# Side-chain replacements in a nanobody against a Novosphingobium HutD-family protein

HutD-family target: MEARTGIDDHGQAGACAIVRAAFLRPQPWVNGGGLTRVIVDRPDTLRLSLATISEAGPFSRIPGVARQFALVAGRVDLTGPQPPFPAVLDALAPPLAFAGEVPVDARPIGGPALALNLMVPLGAPPCRMWRQEGGFADSVVAVFACDPVEVDLAGQVIRLDAHDTLLVNAGSVALSGRCLLIGQ

Starting nanobody, numbered sequentially like the target: QVQLVESGGGLVQAGDSLRLACAASGITISTYTIGWFRQAPGKEREYIARIYNGDGSTYYADSVKGRYTISRDNAKNTAYLQMNSLKPEDTANYYCAAFIFSDGPTRSDDNLYWGQGTQVTVSS

A model of the two together, with the target as the first chain:
Amino acid sequence: MEARTGIDDHGQAGACAIVRAAFLRPQPWVNGGGLTRVIVDRPDTLRLSLATISEAGPFSRIPGVARQFALVAGRVDLTGPQPPFPAVLDALAPPLAFAGEVPVDARPIGGPALALNLMVPLGAPPCRMWRQEGGFADSVVAVFACDPVEVDLAGQVIRLDAHDTLLVNAGSVALSGRCLLIGQ
Amino acid sequence: QVQLVESGGGLVQAGDSLRLACAASGITISTYTIGWFRQAPGKEREYIARIYNGDGSTYYADSVKGRYTISRDNAKNTAYLQMNSLKPEDTANYYCAAFIFSDGPTRSDDNLYWGQGTQVTVSS
């Protein structure tokens, strides 16, 4: 993980960190068909992870969190007990939100899928994940690059390779391309 | 039949300590992540501590960090929550849960169990 600390002005401290996907250690699932690369894990605030889903199976039912789930590559058929399920997601679909303890089954279609998972503890400040191509966004805490992009943070231009993440201290960003954003 | 049974709650004074126990039957707790949760009346359930299966690494919510310690005794098939320096705002019903912590799909449908809860009341 590469870290940068920026101070925009003498009264403000801005910290950002670049999480390079190439340096993340894949962790195989103990009982499942895939692997996880953890981007950030702050148990009181949020966990963001990049999952490779190779086989069908039920999601872990994780009490006490809200989940948001978005495809980065591939396709996944999701089934569950009530709306928003059933759903078929690809890399164009908006992120799907559901409670972490809801029983959800995932089936990758036509090969392994790559997904971005956001988990936020119930009781923590809520976070939202959304897709954005270019433009400006406020109150951003993370920028996940779907393609190679440049991110302008307070006049500092930061270059991300595909699947890299910029962690931001709740700031405003300008984007050059396709991203999944997390904000408060 | 899987059961998680909490015990060790009660009425104590601010500054006191309590140790909660979560005794498991029907599962082997070392193969599950064990979490402790609490819920005060009229409030949302709060995740407060967990101990991961395998290496036994732990996480704590900021509200309890430094005061609470989660542990397990695999021989007794029991998890514990040691609560020190208790405050009135710690008053809640405390629950343990056993679950598989994974970001993606698992191979088992039976991946979440809850205990019935034990009440902790901290008077000032």

All structures and binding outcomes here are computed, not measured.

## Leu112Val

If the starting nanobody, the first reference, is edited by Leu112Val, it is predicted to bind more weakly. Leu112 in CDR3 rests against the target's Arg61 and Pro63. The variant cannot be placed reliably, but shorter valine may fall short of that surface.

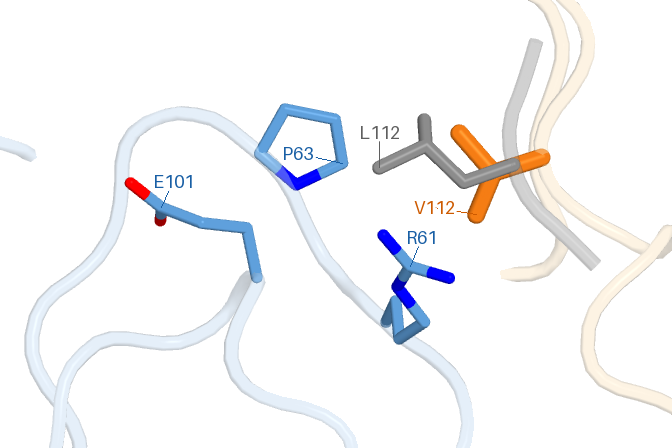
Leu112Val beside target Arg61, Pro63 and Glu101, with the old side chain gray, the new one orange and target residues blue. Each close-up shows one of several predicted models, with close polar atoms joined by dashes; the text goes by what most predictions agree on, which may be fewer bonds.

## Arg50Tyr + Gly104Met + Pro105Gln + Ser108Val

Grafting these replacements onto the reference loosens its predicted grip. In CDR3, Pro105 lies against target Trp29, Ile53, Gly57 and Phe59, while the other replaced residues only graze the target. Added bulk at 104 or polarity at 105 could be costly, but no dependable pose emerges to separate the causes.

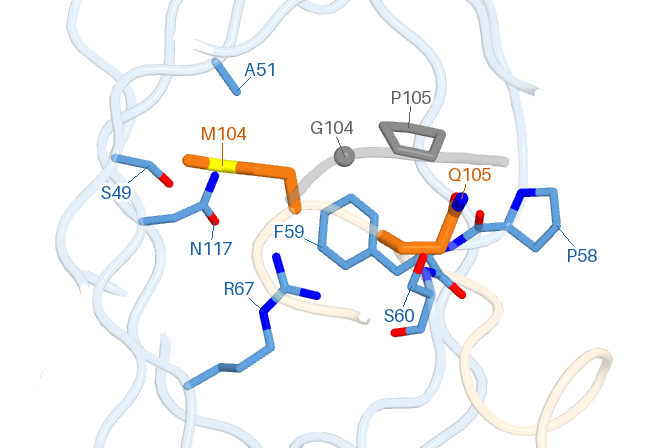
Pro105Gln and Gly104Met, overlaid on the reference pose, near target Pro58, Phe59 and Ser60.

## Tyr52Phe + Tyr59Ile + Ala97Pro + Arg107Ala

One would expect this variant to bind more weakly than the reference. It removes the CDR2 ring of Tyr59 from target Pro43 and the long CDR3 side chain of Arg107 from target Asn31. Its placement is uncertain, and no single replacement can be blamed.

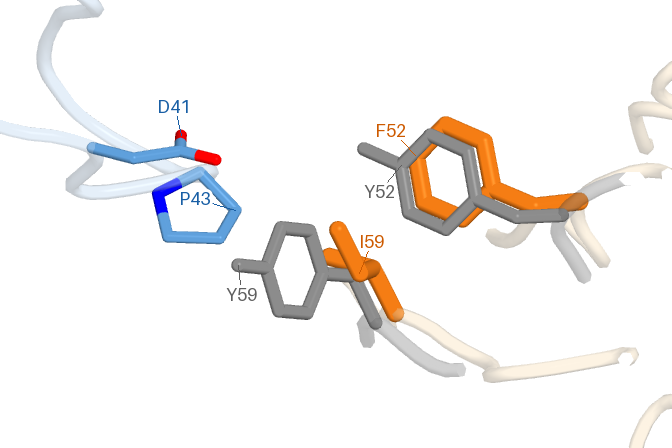
Tyr59Ile and Tyr52Phe near target Asp41 and Pro43.

## Phe99Tyr

The computed outcome for Phe99Tyr is tighter binding, and this variant becomes the reference. Both rings at this CDR3 position pack against target Ile62 and Pro63, so the local contacts do not explain the gain. Elsewhere, binder Asp103 reaches target Met119, and binder Tyr59 trades Pro43 for a hydrogen bond to the Leu122 backbone. Binder Asp62 escapes the like charge of target Asp44, while Thr106 loses a hydrogen bond to target Pro58. A small repositioning may be responsible.

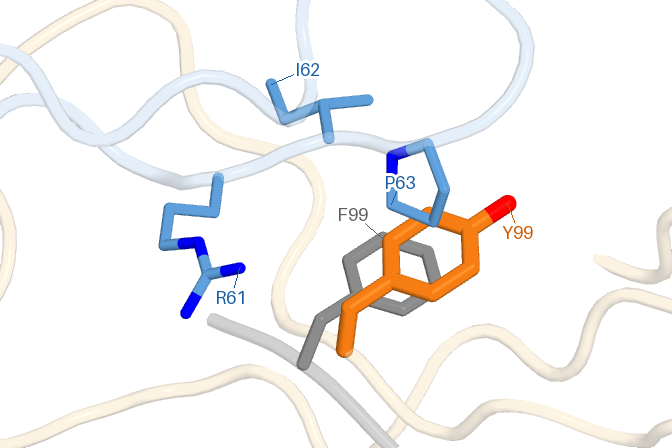
Phe99Tyr beside target Arg61, Ile62 and Pro63.

## Arg107Tyr

If the reference is edited by Arg107Tyr, weaker binding is predicted. Arginine brushes target Val30, Asn31 and Pro58, whereas tyrosine makes no lasting contact. Binder Tyr59 regains target Pro43, but Asp103 loses target Met119. A long, flexible side chain may suit this edge better.

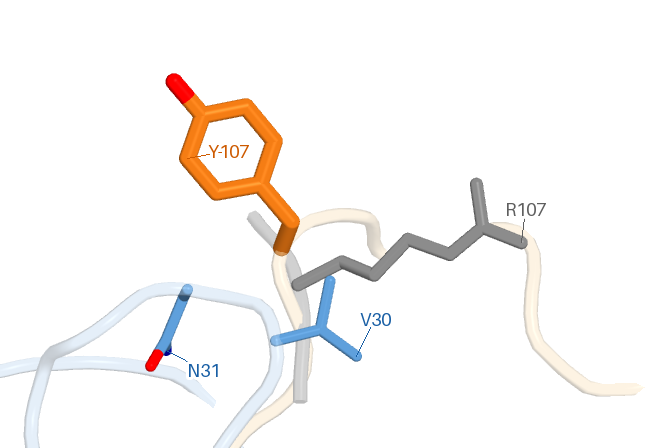
Arg107Tyr near target Val30 and Asn31.

## Asp103Ile

Introducing Asp103Ile loosens the modelled grip. This CDR3 aspartate forms a salt bridge with target Arg47 and hydrogen bonds with Ser49 and Asn117, while its backbone bonds to Arg67. Isoleucine occupies the same site, against target Thr36, Ser49, Asn117 and Met119, but makes none of these bonds. Packing apparently cannot substitute for polar pairing here.

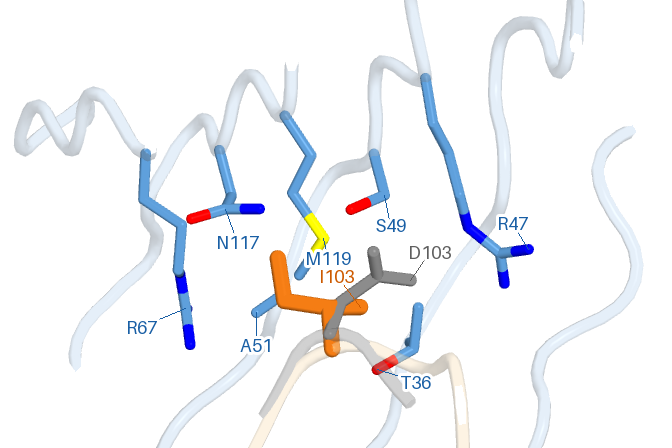
Asp103Ile among target Thr36, Arg47, Ser49, Arg67, Asn117 and Met119.

## Ser102His + Gly104Thr + Ser108Lys + Leu112Tyr

One would expect this variant to bind far more weakly than the reference. All four CDR3 side chains grow, including at Gly104, whose backbone bonds to target Ser60, and Leu112, which covers target Arg61 and Pro63. Crowding is plausible, although no trustworthy pose confirms it.

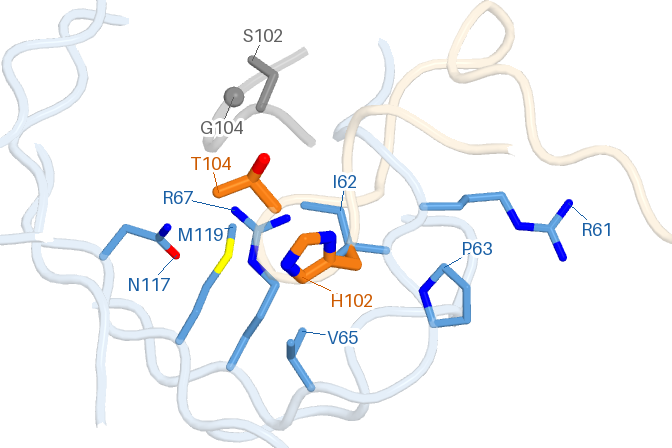
Gly104Thr and Ser102His, overlaid on the reference pose, near target Arg61, Ile62, Arg67 and Met119.

## Asp103Leu

Computation gives weaker binding for Asp103Leu, with no well-defined pose. Like isoleucine, leucine can neither pair with target Arg47 nor accept hydrogen bonds from Ser49 and Asn117. The shared outcome suggests that the missing carboxylate matters more than side-chain branching.

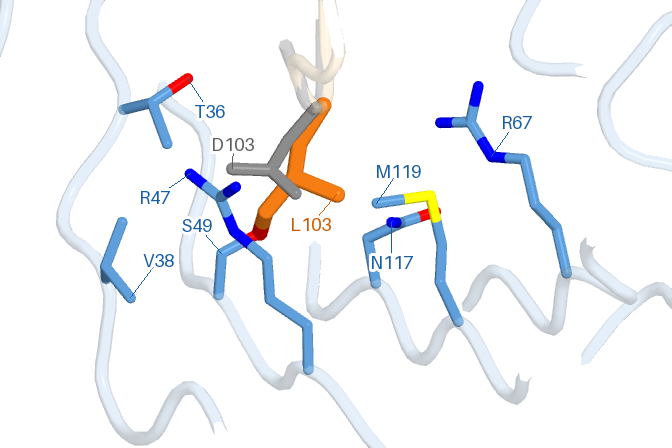
Asp103Leu among target Thr36, Arg47, Ser49, Asn117 and Met119.

## Tyr99Trp

If the reference is edited by Tyr99Trp, it is predicted to bind far more weakly. The contact of Tyr99 with target Ile62 and Pro63 gives way to an unresolved pose. Aromaticity alone seems insufficient, perhaps because the double ring is too large.

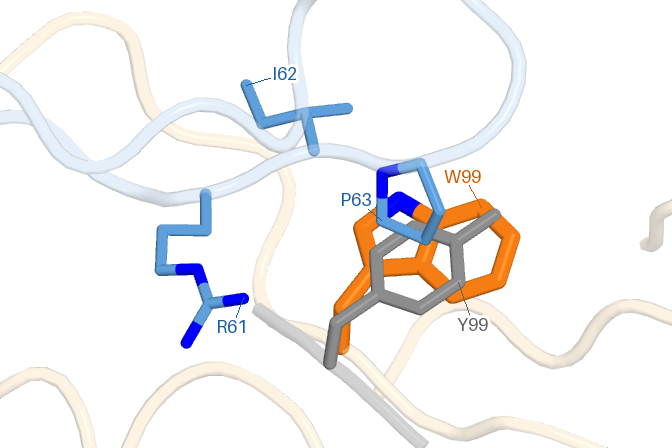
Tyr99Trp beside target Arg61, Ile62 and Pro63.

## Arg50Leu + Tyr59His + Tyr99Val + Asp110Ser

Grafting this set onto the reference greatly loosens its predicted grip. Arg50 hydrogen-bonds to the backbone of target Pro43, Tyr59 engages Asp44, Pro121 and Leu122, Tyr99 covers Ile62 and Pro63, and Asp110 forms a salt bridge with Arg61. With all four altered and no reliable pose, the loss cannot be apportioned.

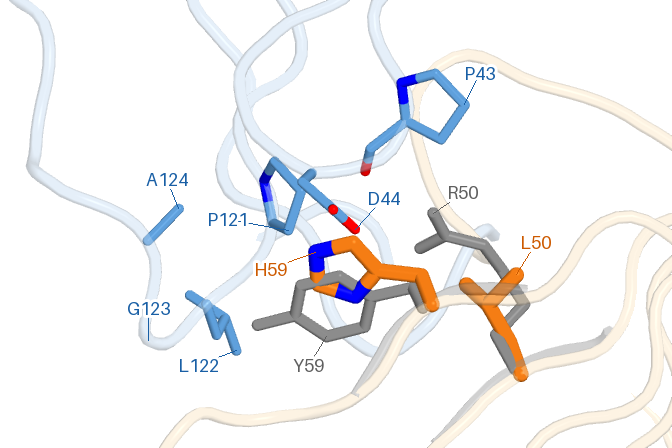
Tyr59His and Arg50Leu, overlaid on the reference pose, near target Pro43, Asp44, Pro121 and Leu122.

## Pro105Met

One would expect the Pro105Met variant to bind more tightly, and it becomes the reference, retaining Tyr99. Methionine keeps proline's contacts with target Trp29, Gly57, Pro58 and Phe59 and adds Ala56 and Ala106. Its longer, flexible side chain probably fills this largely nonpolar pocket more completely. Meanwhile, binder Tyr59 leaves target Asp44, Pro121 and Leu122 and returns to Pro43.

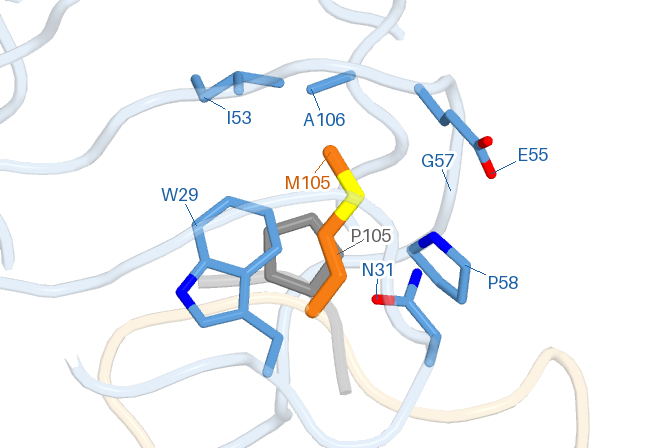
Pro105Met among target Trp29, Ile53, Gly57, Pro58 and Ala106.

## Tyr99Ser + Ser102Arg + Ser108Asp + Asn111Phe

The computed result for this combination is far weaker binding, without a settled pose. Of the four original residues, only Tyr99 packs firmly, against target Ile62 and Pro63. Losing its ring is a likely contributor, though the new charges and bulk may also interfere.

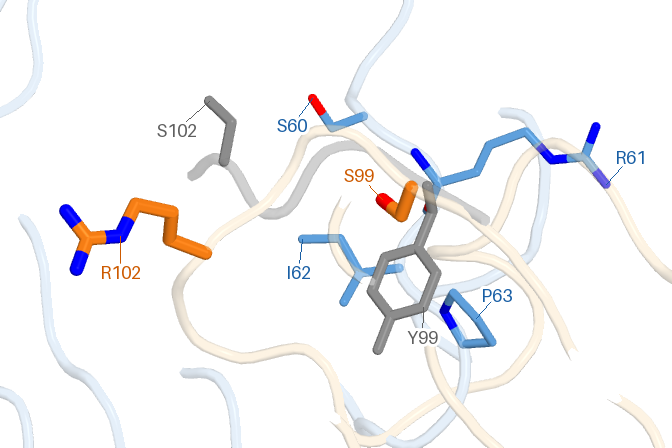
Ser102Arg and Tyr99Ser, overlaid on the reference pose, near target Ser60, Arg61, Ile62 and Pro63.

## Asp55Ser

If the reference is edited by Asp55Ser, it is expected to bind less strongly. Neither residue at this CDR2 position holds a contact with the target. Binder Tyr52, Phe101 and Thr106 actually gain packing on target Pro43, Met119 and Ser60, respectively, so the contacts leave the decline unexplained.

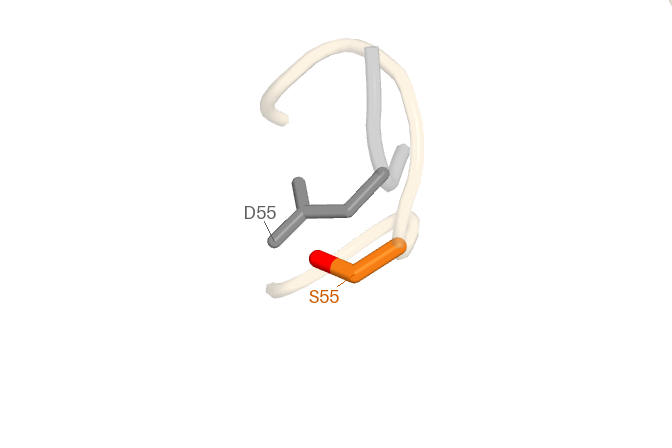
Asp55Ser, with no target residue near enough to be drawn.

## Phe101Leu + Ser102Asn + Asp103Asn + Leu112Glu

Making these CDR3 replacements greatly loosens the modelled grip and leaves the pose undetermined. The ring of Phe101 no longer lies on target Arg47 and Ile62, Asn103 lacks the charge to pair with Arg47, and Glu112 puts a charge where leucine meets Arg61 and Pro63. Any of these could contribute.

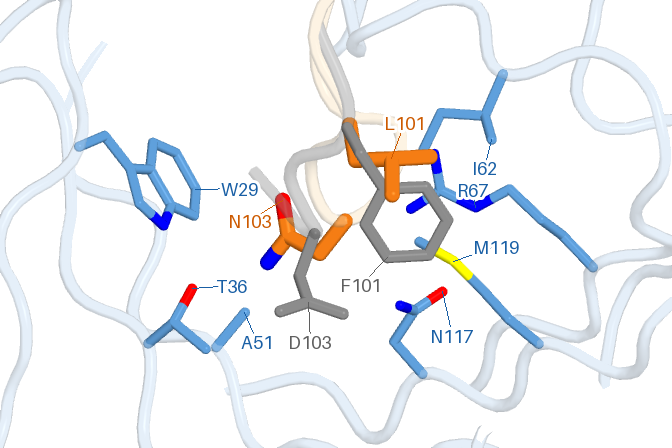
Asp103Asn and Phe101Leu, overlaid on the reference pose, near target Thr36, Ile62, Arg67 and Asn117.

## Tyr59Leu + Met105Glu + Ser108Asn + Asn111Val

One would expect this variant to bind far more weakly than the reference. Glutamate replaces the methionine lodged among target Trp29, Pro58 and Phe59, and the ring on target Pro43 disappears. Burying a charge would be unfavorable, but that cause is neither isolated nor backed by a credible pose.

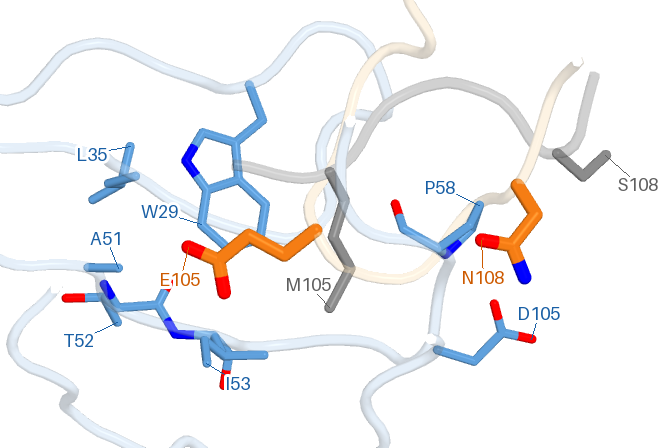
Met105Glu and Ser108Asn, overlaid on the reference pose, near target Trp29, Ile53 and Pro58.

## Tyr99Leu

Computation gives far weaker binding for Tyr99Leu, and the variant finds no convincing placement. Leucine is hydrophobic but offers target Ile62 and Pro63 no flat face. Taken with the phenylalanine and tryptophan results, this suggests a preference for a single aromatic ring.

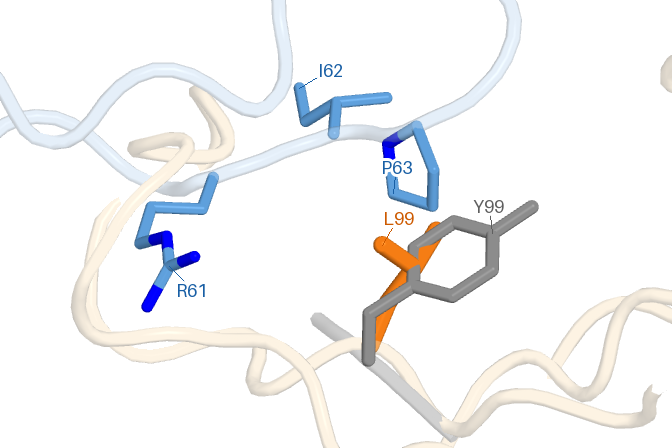
Tyr99Leu beside target Arg61, Ile62 and Pro63.

## Tyr52Asp + Asp55Ser + Ser102Glu + Asp109Gly

If the reference receives these replacements, it is predicted to bind more strongly, and all four are kept. Only position 102 contacts the target steadily: serine skims Ser60, Ile62 and Met119, whereas glutamate packs against Trp29. Binder Phe101 takes over target Met119 from Asp103, and Thr106 gains target Ser60. Both new contacts also appear with Asp55Ser alone, which weakens predicted binding, so they are unlikely to be the whole explanation. No single replacement can be credited.

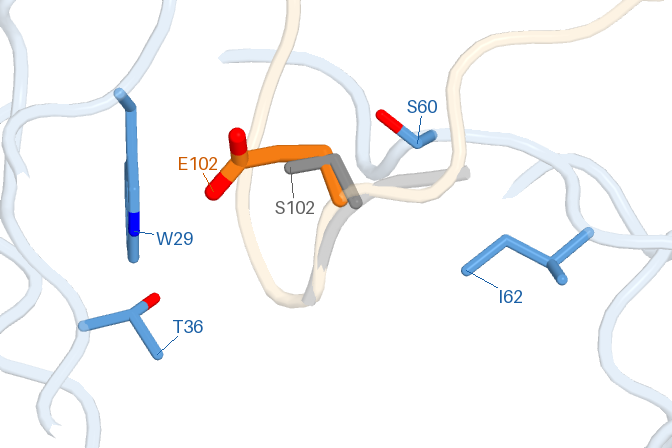
Ser102Glu near target Trp29, Thr36, Ser60 and Ile62.

## The resulting design

The best design carries Tyr52Asp + Asp55Ser + Phe99Tyr + Ser102Glu + Pro105Met + Asp109Gly. It is predicted to bind far better than the starting nanobody, with moderate confidence in the modelled interface.

Final sequence: QVQLVESGGGLVQAGDSLRLACAASGITISTYTIGWFRQAPGKEREYIARIDNGSGSTYYADSVKGRYTISRDNAKNTAYLQMNSLKPEDTANYYCAAYIFEDGMTRSGDNLYWGQGTQVTVSS

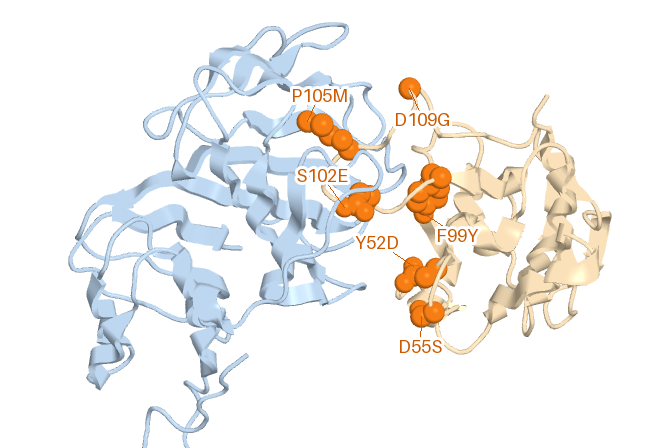
The final complex, with the target pale blue, the binder pale orange and side chains that differ from the start as orange spheres.

## What the target wants from a binder

The predictions favor an interface carried by CDR3. Binder position 103 calls for aspartate, facing target Arg47, Ser49 and Asn117. Position 105 benefits from a long nonpolar side chain, methionine, beside target Trp29 and Phe59. Position 99 prefers a single aromatic ring on target Ile62 and Pro63, with tyrosine ahead of phenylalanine. Leucine at 112 and arginine at 107 are worth keeping.

Other features are modelled but not tested individually. Binder Phe101 and framework Phe37 and Trp114 surround the target's Ile62–Pro63 patch, while Gly104 and Thr106 pair with the backbone of target Ser60 and Pro58. Binder Arg45, Lys65 and Asp110 form salt bridges with target Glu101, Asp44 and Arg61, respectively.

The predictions argue against aliphatic residues at 103, tryptophan or leucine at 99, valine at 112 and tyrosine at 107. On weaker evidence from combined replacements, they also discourage polar side chains at 105 and added bulk at 104.